# Side-chain swaps in an antibody Fv against a DUF302 domain-containing protein

The starting design was an antibody Fv that lay across a helix and a neighbouring strand of a DUF302 domain-containing protein. All structures and binding effects here are computed predictions, not measurements, and may be mistaken.

Target: MPESLPEGIVRYSSPYKFLDTILRLKSALMTEGFWLFATYDHSQAAKEVGLELPPTVVIVFGNPLAGTELMLQSSTLAIDLPSKLLIRQNLDKTVDVFFHRLSHLCQYHKLTDMIPKAEAFDERIIALIQNM

Starting design: VH: DVQLQESGPSLVKPSQTLSLTCSVTGDSISKGAWSWIRKFPGNRLEYMGYVGKNGDTYYNPSLKSRISITRDTSKNQYYLDLNSVTTEDTATYYCANTDLDYWGQGTLVTVSA VL: DIVLTQSPATLSVTPGNSVSLSCRASQSLVFFLHWYQQKSHESPRLLIKAASERDSGIPSRFSGSGSGTDFTLSINSVETEDFGMYFCQQDDQVPLTFGGGTKLEIK

Computed backbone of the complex, before any changes:
């Protein structure tokens, strides 16, 4: 059953298996014009210390032009940039995608003037996830 | 199926701009992202950059702002411009989709006086 | 930039024998490592995606393995059509990079 989500985080079920979800999302991000900066494999990191974690990957992406514009207006927002997608496989083998909305991060870092632009970005990412 | 075909000059003089066209059939370029890759003598491949569906671009920093990738959706074509070429830019140039599973046949461009 | 180091540079094999080609990454790629074949006068052809997934139409004698920094392309019972260049390629992050290639040639 769905858990209560932290404020600012949205969750979508993937109709694809774990690897296919990741490959489709990376392709969709590049198609939308975003840069891929890193991928973190948390389940592999857990294995390296002798622990088990269901497949859990974070894709780090963004746009340096837009990201720099935001960071020029906030001394703290860079802690939470670039944007990230979390892809997680559940015990029943279903796959979820999580996204922390940039509009919420702007609100948290007190960048009220940038919220409308961040909402437009969030809509692009949400559409990308839903249409993968 | 998507098909890509490079076209342009095979010989360019140093300091000039190398300009290539990729013609795409089988899909609209406005719906995808499109890349340029080159292969130097000696089999070294270099990813040059891409243009996304909204016109946003990524360029490999190794090209030091000499590169421009543009598109014309009405012609279903996208383009490579590489400024201020030297003999070190001699390579076979490929267009491809950004997933790199559809490639053109490649075109050899020689930079020579 | 992520550097992909392929070894050996040249691999000579008698058809019917099996071979393995190595690709080592300068940092972890998770599984975002892909393998391409390029024969003379042809464009690159995708063989294996995501370290281990054969692309559609690729013969089962090709297989990929590995994760993190060490990846292997295996060809069981090499056929004469398999001779040519093999490249690994990463799309973990920009710029996308390729390995230097392994030439597979007849012994």
């Amino acid at each position: 059953m769905p858990e209560s989500l932290p404020e600012g985080i949205v969750r979508y079920s993937s109709p694809y298996k774990f690897l296919d979800t990741i490959l489709r999302l990376k392709s969709a991000l590049m198609t939308e014009g975003f840069w891929l900066f890193a991928t973190y494999d948390h389940s592999q990191a857990a294995k390296e210390v002798g622990l088990e974690l269901p497949p859990t990957v974070v894709i780090v992406f963004g746009n340096p032009l837009a990201g720099t514009e935001l960071m020029l207006q906030s001394s703290t927002l860079a802690i939470d940039l670039p944007s990230k997608l979390l892809i997680r496989q559940n015990l029943d083998k279903t796959v979820d995608v999580f996204f922390h909305r940039l509009s919420h991060l702007c609100q948290y870092h007190k960048l009220t003037d940038m919220i409308p632009k961040a909402e437009a970005f969030d809509e692009r990412i949400i559409a990308l996830i839903q249409n993968m | 199926d998507v098909q890509l075909q490079e076209s342009g000059p095979s010989l360019v003089k140093p300091s000039q701009t190398l300009s290539l066209t990729c013609s795409v059939t089988g899909d609209s370029i406005s719906k995808g992202a499109w890349s340029w890759i080159r292969k130097f003598p000696g089999n070294r491949l270099e990813y040059m950059g891409y243009v996304g569906k909204n016109g946003d671009t990524y360029y490999n920093p190794s090209l030091k702002s000499r590169i421009s990738i543009t598109r014309d959706t009405s012609k279903n074509q996208y383009y490579l411009d590489l400024n201020s070429v030297t003999t070190e830019d001699t390579a076979t140039y490929y267009c491809a989709n950004t997933d790199l599973d559809y490639w053109g046949q490649g075109t050899l461009v020689t930079v020579s006086a | 930039d992520i550097v992909l180091t392929q070894s050996p540079a040249t691999l000579s094999v008698t058809p019917g024998n099996s071979v393995s080609l190595s690709c080592r990454a300068s940092q972890s790629l998770v599984f975002f490592l892909h393998w391409y074949q390029q024969k003379s006068h042809e464009s690159p052809r995708l063989l294996i995606k995501a370290a281990s997934e054969r692309d559609s139409g690729i013969p089962s004698r090709f297989s990929g393995s590995g994760s993190g920094t060490d990846f292997t392309l295996s060809i069981n019972s090499v056929e004469t059509e398999d001779f040519g260049m093999y490249f690994c390629q990463q799309d973990d992050q920009v710029p996308l990079t390729f390995g230097g290639g392994t030439k597979l040639e007849i012994k």

Binder residues are labelled HC (heavy chain) or LC (light chain) and numbered sequentially along each chain. Unlabelled residues belong to the target.

The heavy-chain loops covered the helix from Ser27 to Glu32, the following turn and Trp35. LC Phe31 and LC Phe32 met the helix's hydrophobic patch of Leu19, Ile22 and Leu23, while CDR-L3 hydrogen-bonded to Lys26 and to the strand at Leu36 and Thr39. Each step was made on the baseline, the best design up to that point.

## 1. LC F32L/D92S

LC F32L/D92S ranked higher than the start and became the baseline. In CDR-L1, LC Leu32 kept the phenylalanine's contacts with Lys26 and Thr39 but gave up Ile22 and Leu23. In CDR-L3, LC Ser92 bonded to Lys26 and Thr39 through its backbone, whereas the aspartate had used its side chain for Thr39. Smaller residues may have let the loops settle against the strand, though neither swap can be credited alone.

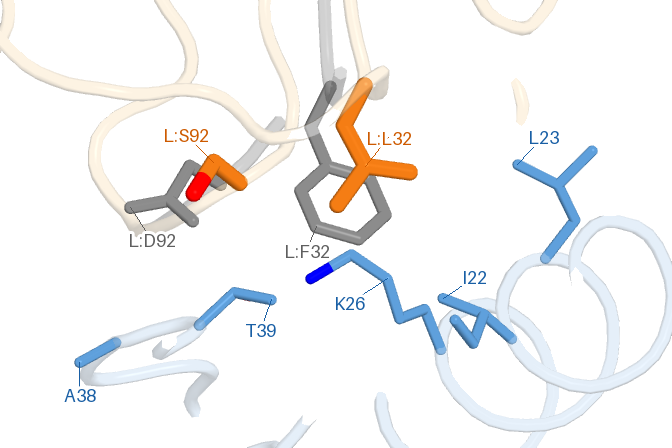
LC F32L/D92S near Lys26 and Thr39, with old side chains gray, new ones orange and target residues blue. Here and below, any dashes link polar atoms that lie close in one sampled model; some don't hold up in repeat predictions, and the text doesn't count them.

## 2. HC Y58I/D99E

With HC Y58I/D99E, the design ranked far lower. HC Ile58 in CDR-H2 still touched Trp35 and added Phe34, and HC Glu99 in CDR-H3 kept the hydrogen bond to Ser27. However, the backbone bonds from HC Thr57 to Trp35 and LC Ser92 to Lys26 disappeared, suggesting a shifted fit.

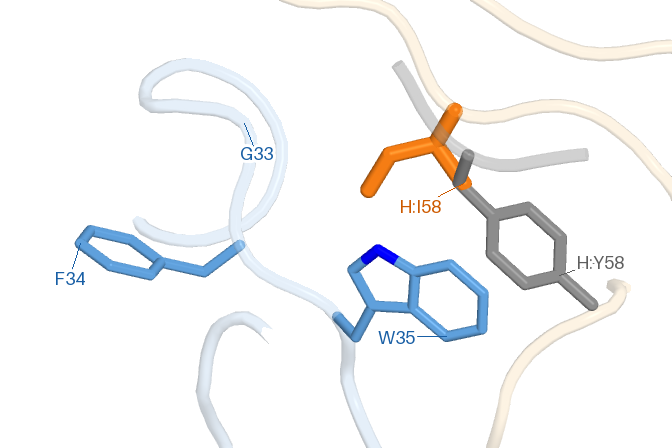
HC Y58I beside Gly33, Phe34 and Trp35.

## 3. HC N54R, LC V30S/D91S

HC N54R with LC V30S/D91S ranked higher, and all three swaps were carried forward. LC Ser30 added a hydrogen bond to Asp41, which valine had only touched; a hydroxyl is a natural partner for a carboxylate. LC Ser91 preserved the backbone bond to Lys26. HC Arg54 leaned against Arg124, which the asparagine had only grazed, despite their like charges. The new bond to Asp41 is a plausible but unisolated source of the gain.

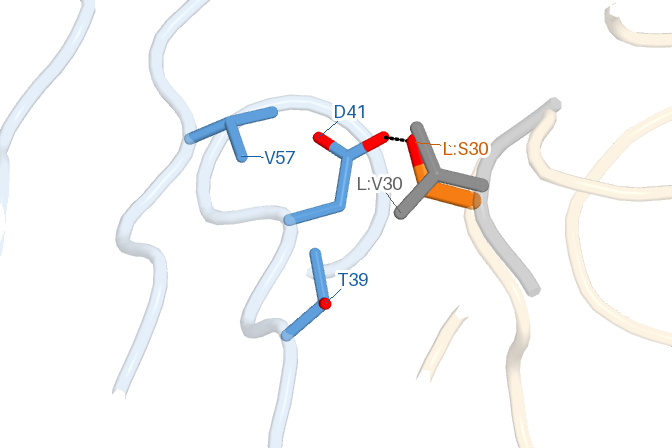
LC V30S near Thr39, Asp41 and Val57.

## 4. HC Y58L, LC F31V/S92R

The combination of HC Y58L and LC F31V/S92R ranked far lower. No reliable binding arrangement emerged, so the new contacts are unknown. The swaps removed aromatic rings from Trp35 and the Leu19/Ile22 patch and put a long positive side chain near Lys26, any of which could have hurt.

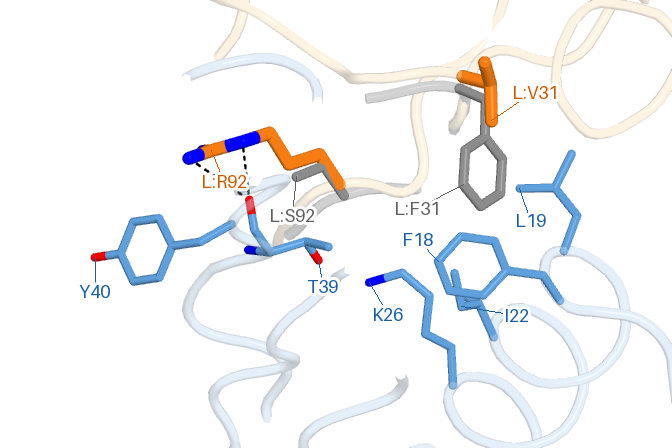
LC F31V/S92R near Leu19, Ile22, Lys26 and Thr39.

## 5. HC D56N/Y58R/D99F

HC D56N/Y58R/D99F ranked far below the baseline, and the Fv could not be placed with confidence. The original residues had touched Gly33, rested against Trp35 and hydrogen-bonded to Ser27, respectively. Phenylalanine cannot make that side-chain bond, but the cause remained unresolved.

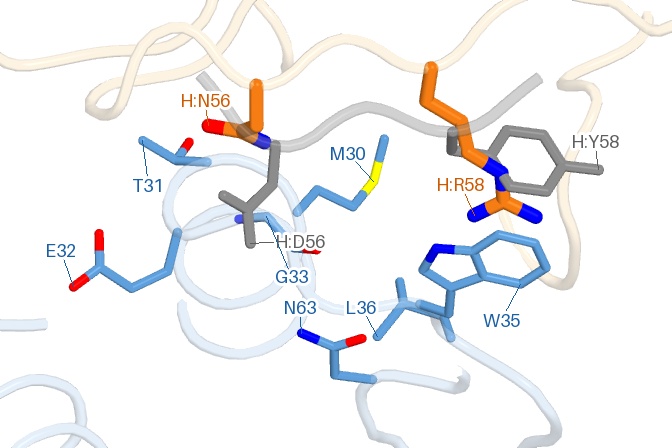
HC D56N/Y58R near Gly33 and Trp35.

## 6. HC A33R/G52S/K53F

After HC A33R/G52S/K53F, the ranking fell steeply. HC Arg33 in CDR-H1 formed hydrogen bonds to Ser27 and Thr31, and HC Ser52 bonded to the Thr31 backbone. Against this, HC Phe53 lost the lysine's salt bridge to Glu32 and its backbone bond to Thr31. The bonds from HC Tyr50 to Phe34 and HC Thr57 to Trp35 also went, so added bulk may have displaced CDR-H2.

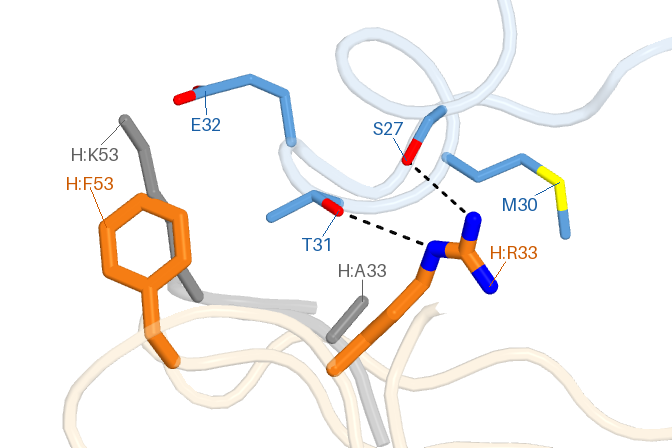
HC A33R/K53F against Ser27, Met30, Thr31 and Glu32.

## 7. HC T98E, LC S30F/S92D

HC T98E plus LC S30F/S92D ranked much lower. HC Glu98 traded the threonine's contact with Met30 for hydrogen bonds to Ser27 and Thr31. LC Phe30 reached Phe18, Leu19, Ile22 and Val57 but lost the bond to Asp41, and LC Asp92 restored its starting interactions. Adding carboxylates to the interface while covering Asp41 with a nonpolar ring may have outweighed the extra contact.

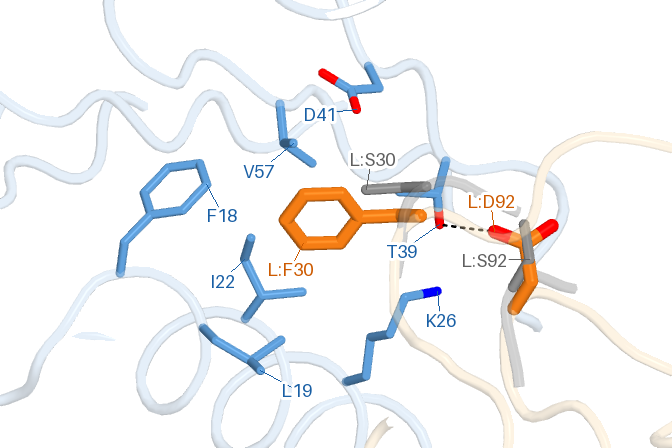
LC S30F/S92D among Phe18, Leu19, Ile22, Lys26, Thr39, Asp41 and Val57.

## 8. HC R54F/D99K

The pair HC R54F/D99K ranked lower. HC Phe54 ended the like-charge pairing with Arg124 but only brushed that residue and Glu32. HC Lys99 touched Ser27 without the aspartate's hydrogen bond, and HC Asp56 left Gly33. These losses apparently exceeded any relief from repulsion.

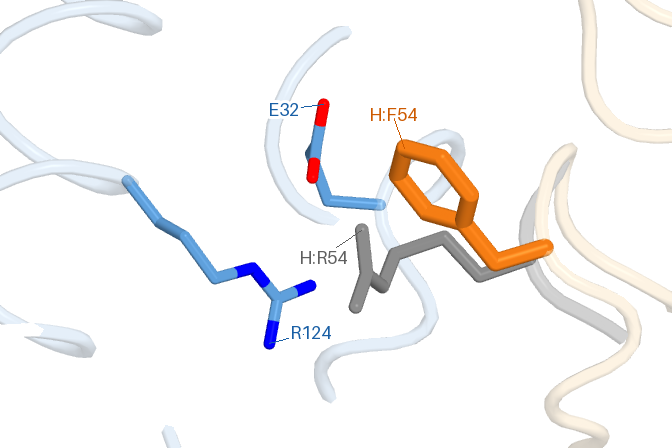
HC R54F near Glu32 and Arg124.

## 9. HC Y50S/R54K/Y58F

HC Y50S/R54K/Y58F produced a large drop in rank. HC Ser50 made no stable contact, whereas the tyrosine had covered Met30 and bonded to the Phe34 backbone. HC Lys54 kept a positive charge near Arg124. HC Phe58 stayed on Trp35, yet the neighbouring HC Thr57 lost its backbone bond. Serine was probably too short to bridge helix and turn, though the other swaps may have contributed.

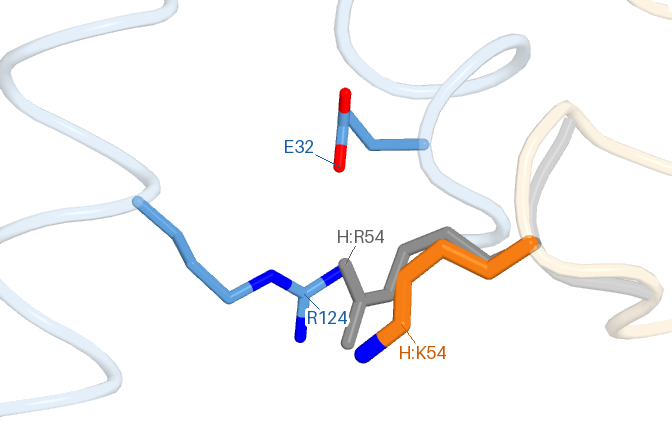
HC R54K near Glu32 and Arg124.

## 10. HC T98V, LC V94L

HC T98V with LC V94L ranked about level with the baseline and was not adopted. HC Val98, similar in shape to threonine, kept the Met30 contact. LC Leu94 retained the backbone pairing with Leu36 and added side-chain contact with Trp35 and Leu36, to no evident benefit.

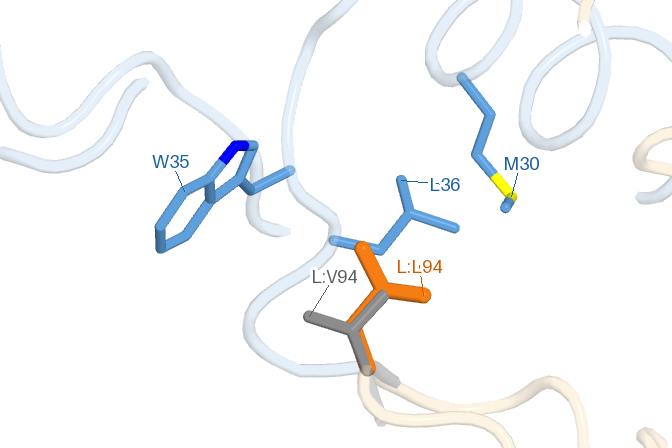
LC V94L beside Met30, Trp35 and Leu36.

## 11. HC Y50F/Y58H, LC S92Y

The design carrying HC Y50F/Y58H and LC S92Y ranked far lower. HC Phe50 still covered Met30 but lacked the hydroxyl that had bonded to Phe34. HC His58 remained against Trp35, while the HC Thr57 bond was lost. LC Tyr92 kept hydrogen bonds to Lys26 and Thr39 and lay along Ala38 and Thr39. Retaining rings in CDR-H2 was not enough in this combination.

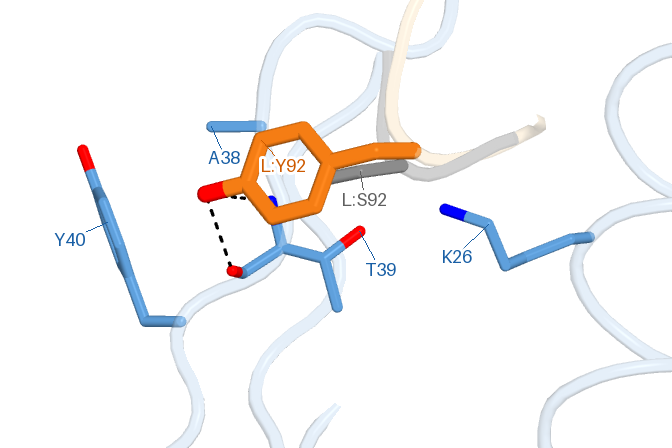
LC S92Y near Lys26, Ala38, Thr39 and Tyr40.

## 12. LC L96F

LC L96F ranked higher and became the new baseline. The leucine in CDR-L3 had hardly reached Met30, but the larger ring sat against both Met30 and Leu36, probably filling a hydrophobic gap between helix and strand. HC Ala33 shifted from Thr31 to Met30, HC Thr98 gained contact with Ser27, and HC Arg54 bonded to the Glu32 backbone. As the only swap, it can take the credit.

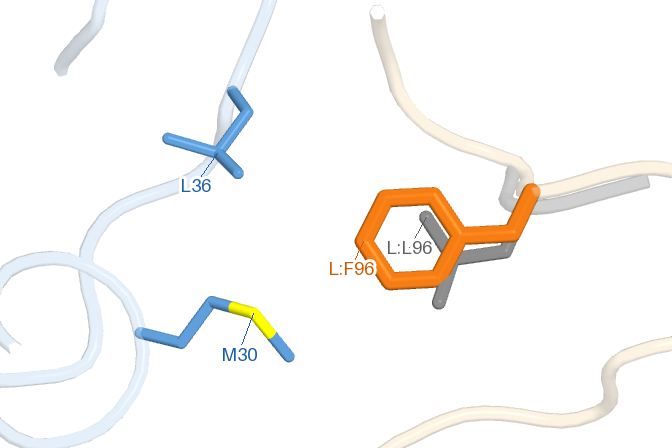
LC L96F against Met30 and Leu36.

## 13. HC Y50T/G52I, LC S92G

HC Y50T/G52I together with LC S92G ranked far lower. HC Thr50 lost the tyrosine's hold on Met30 and Phe34. HC Ile52 pressed against Thr31 and Gly33, where glycine had made little contact, and LC Gly92 kept the bond to Thr39 but not to Lys26. HC Asp56 and HC Thr57 also lost their contacts, consistent with CDR-H2 being pushed out of position.

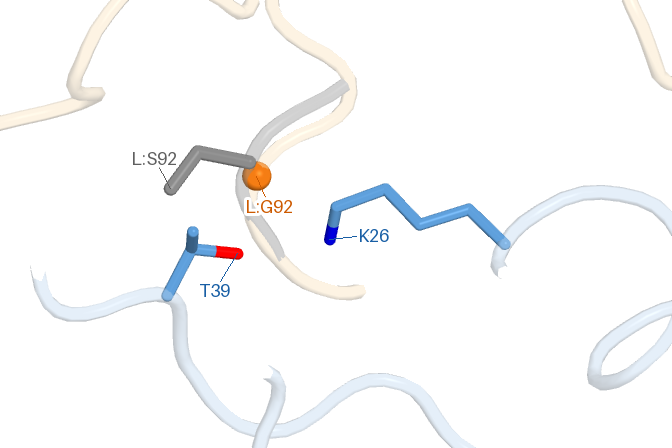
LC S92G beside Lys26 and Thr39.

## 14. HC D56L

HC D56L left the ranking essentially unchanged, so the baseline stood. Leucine touched Gly33 as aspartate had, although HC Arg54 lost its bond to the Glu32 backbone. The negative charge at this position appeared dispensable.

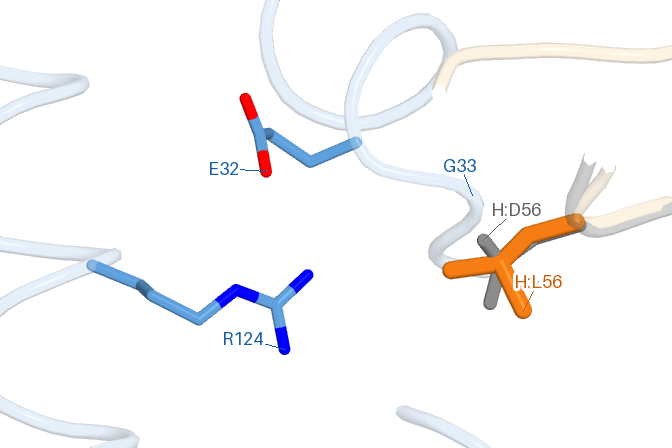
HC D56L near Glu32, Gly33 and Arg124.

## 15. HC Y58D, LC F31I

With HC Y58D and LC F31I, the design ranked far lower. HC Asp58 still touched Trp35 and LC Ile31 still touched Leu19, but the HC Thr57 bond to Trp35 broke, and LC Glu53 lay close to the like-charged Asp20. A carboxylate is probably a poor substitute for a ring against tryptophan, though its effect was not isolated.

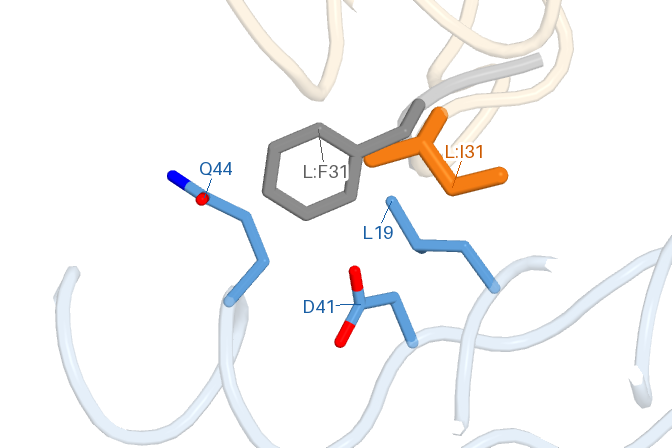
LC F31I near Leu19, Asp41 and Gln44.

## The resulting design

The best design, from step 12, carried HC N54R and LC V30S/F32L/D91S/D92S/L96F. It ranked far higher than the start, and its interface was predicted with confidence. In it, HC Arg54 joined HC Lys53 in salt-bridging Glu32, and framework residue LC Ser67 bonded to Gln44.

Final design: VH: DVQLQESGPSLVKPSQTLSLTCSVTGDSISKGAWSWIRKFPGNRLEYMGYVGKRGDTYYNPSLKSRISITRDTSKNQYYLDLNSVTTEDTATYYCANTDLDYWGQGTLVTVSA VL: DIVLTQSPATLSVTPGNSVSLSCRASQSLSFLLHWYQQKSHESPRLLIKAASERDSGIPSRFSGSGSGTDFTLSINSVETEDFGMYFCQQSSQVPFTFGGGTKLEIK

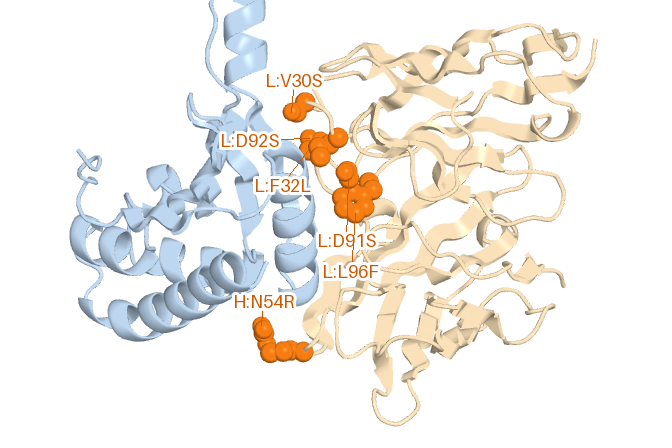
The final complex, with the target pale blue, the binder pale orange and side chains that differ from the start as orange spheres.

## What the target wants

The predictions favored nonpolar cover over Met30 and Leu36, with phenylalanine at LC 96 as the one isolated gain. They also favored tyrosines at HC 50, spanning Met30 and the Phe34 backbone, and HC 58, against Trp35. Every design replacing either ranked far lower, although always alongside other swaps.

Around this core, the preferred design had lysine and arginine at HC 53 and 54 facing Glu32, aspartate at HC 99 for Ser27, serine at LC 30 for Asp41 and phenylalanine at LC 31 on Leu19. Leucine at LC 32 and serines at LC 91 and 92 suited the surface around Lys26 and Thr39. HC 56, HC 98 and LC 94 tolerated the aliphatic swaps tried.

The predictions argued against combinations that enlarged HC Ala33 or HC Gly52, or disturbed the backbone bond from HC Thr57 to Trp35. Additional contacts did not compensate when those existing interactions were lost.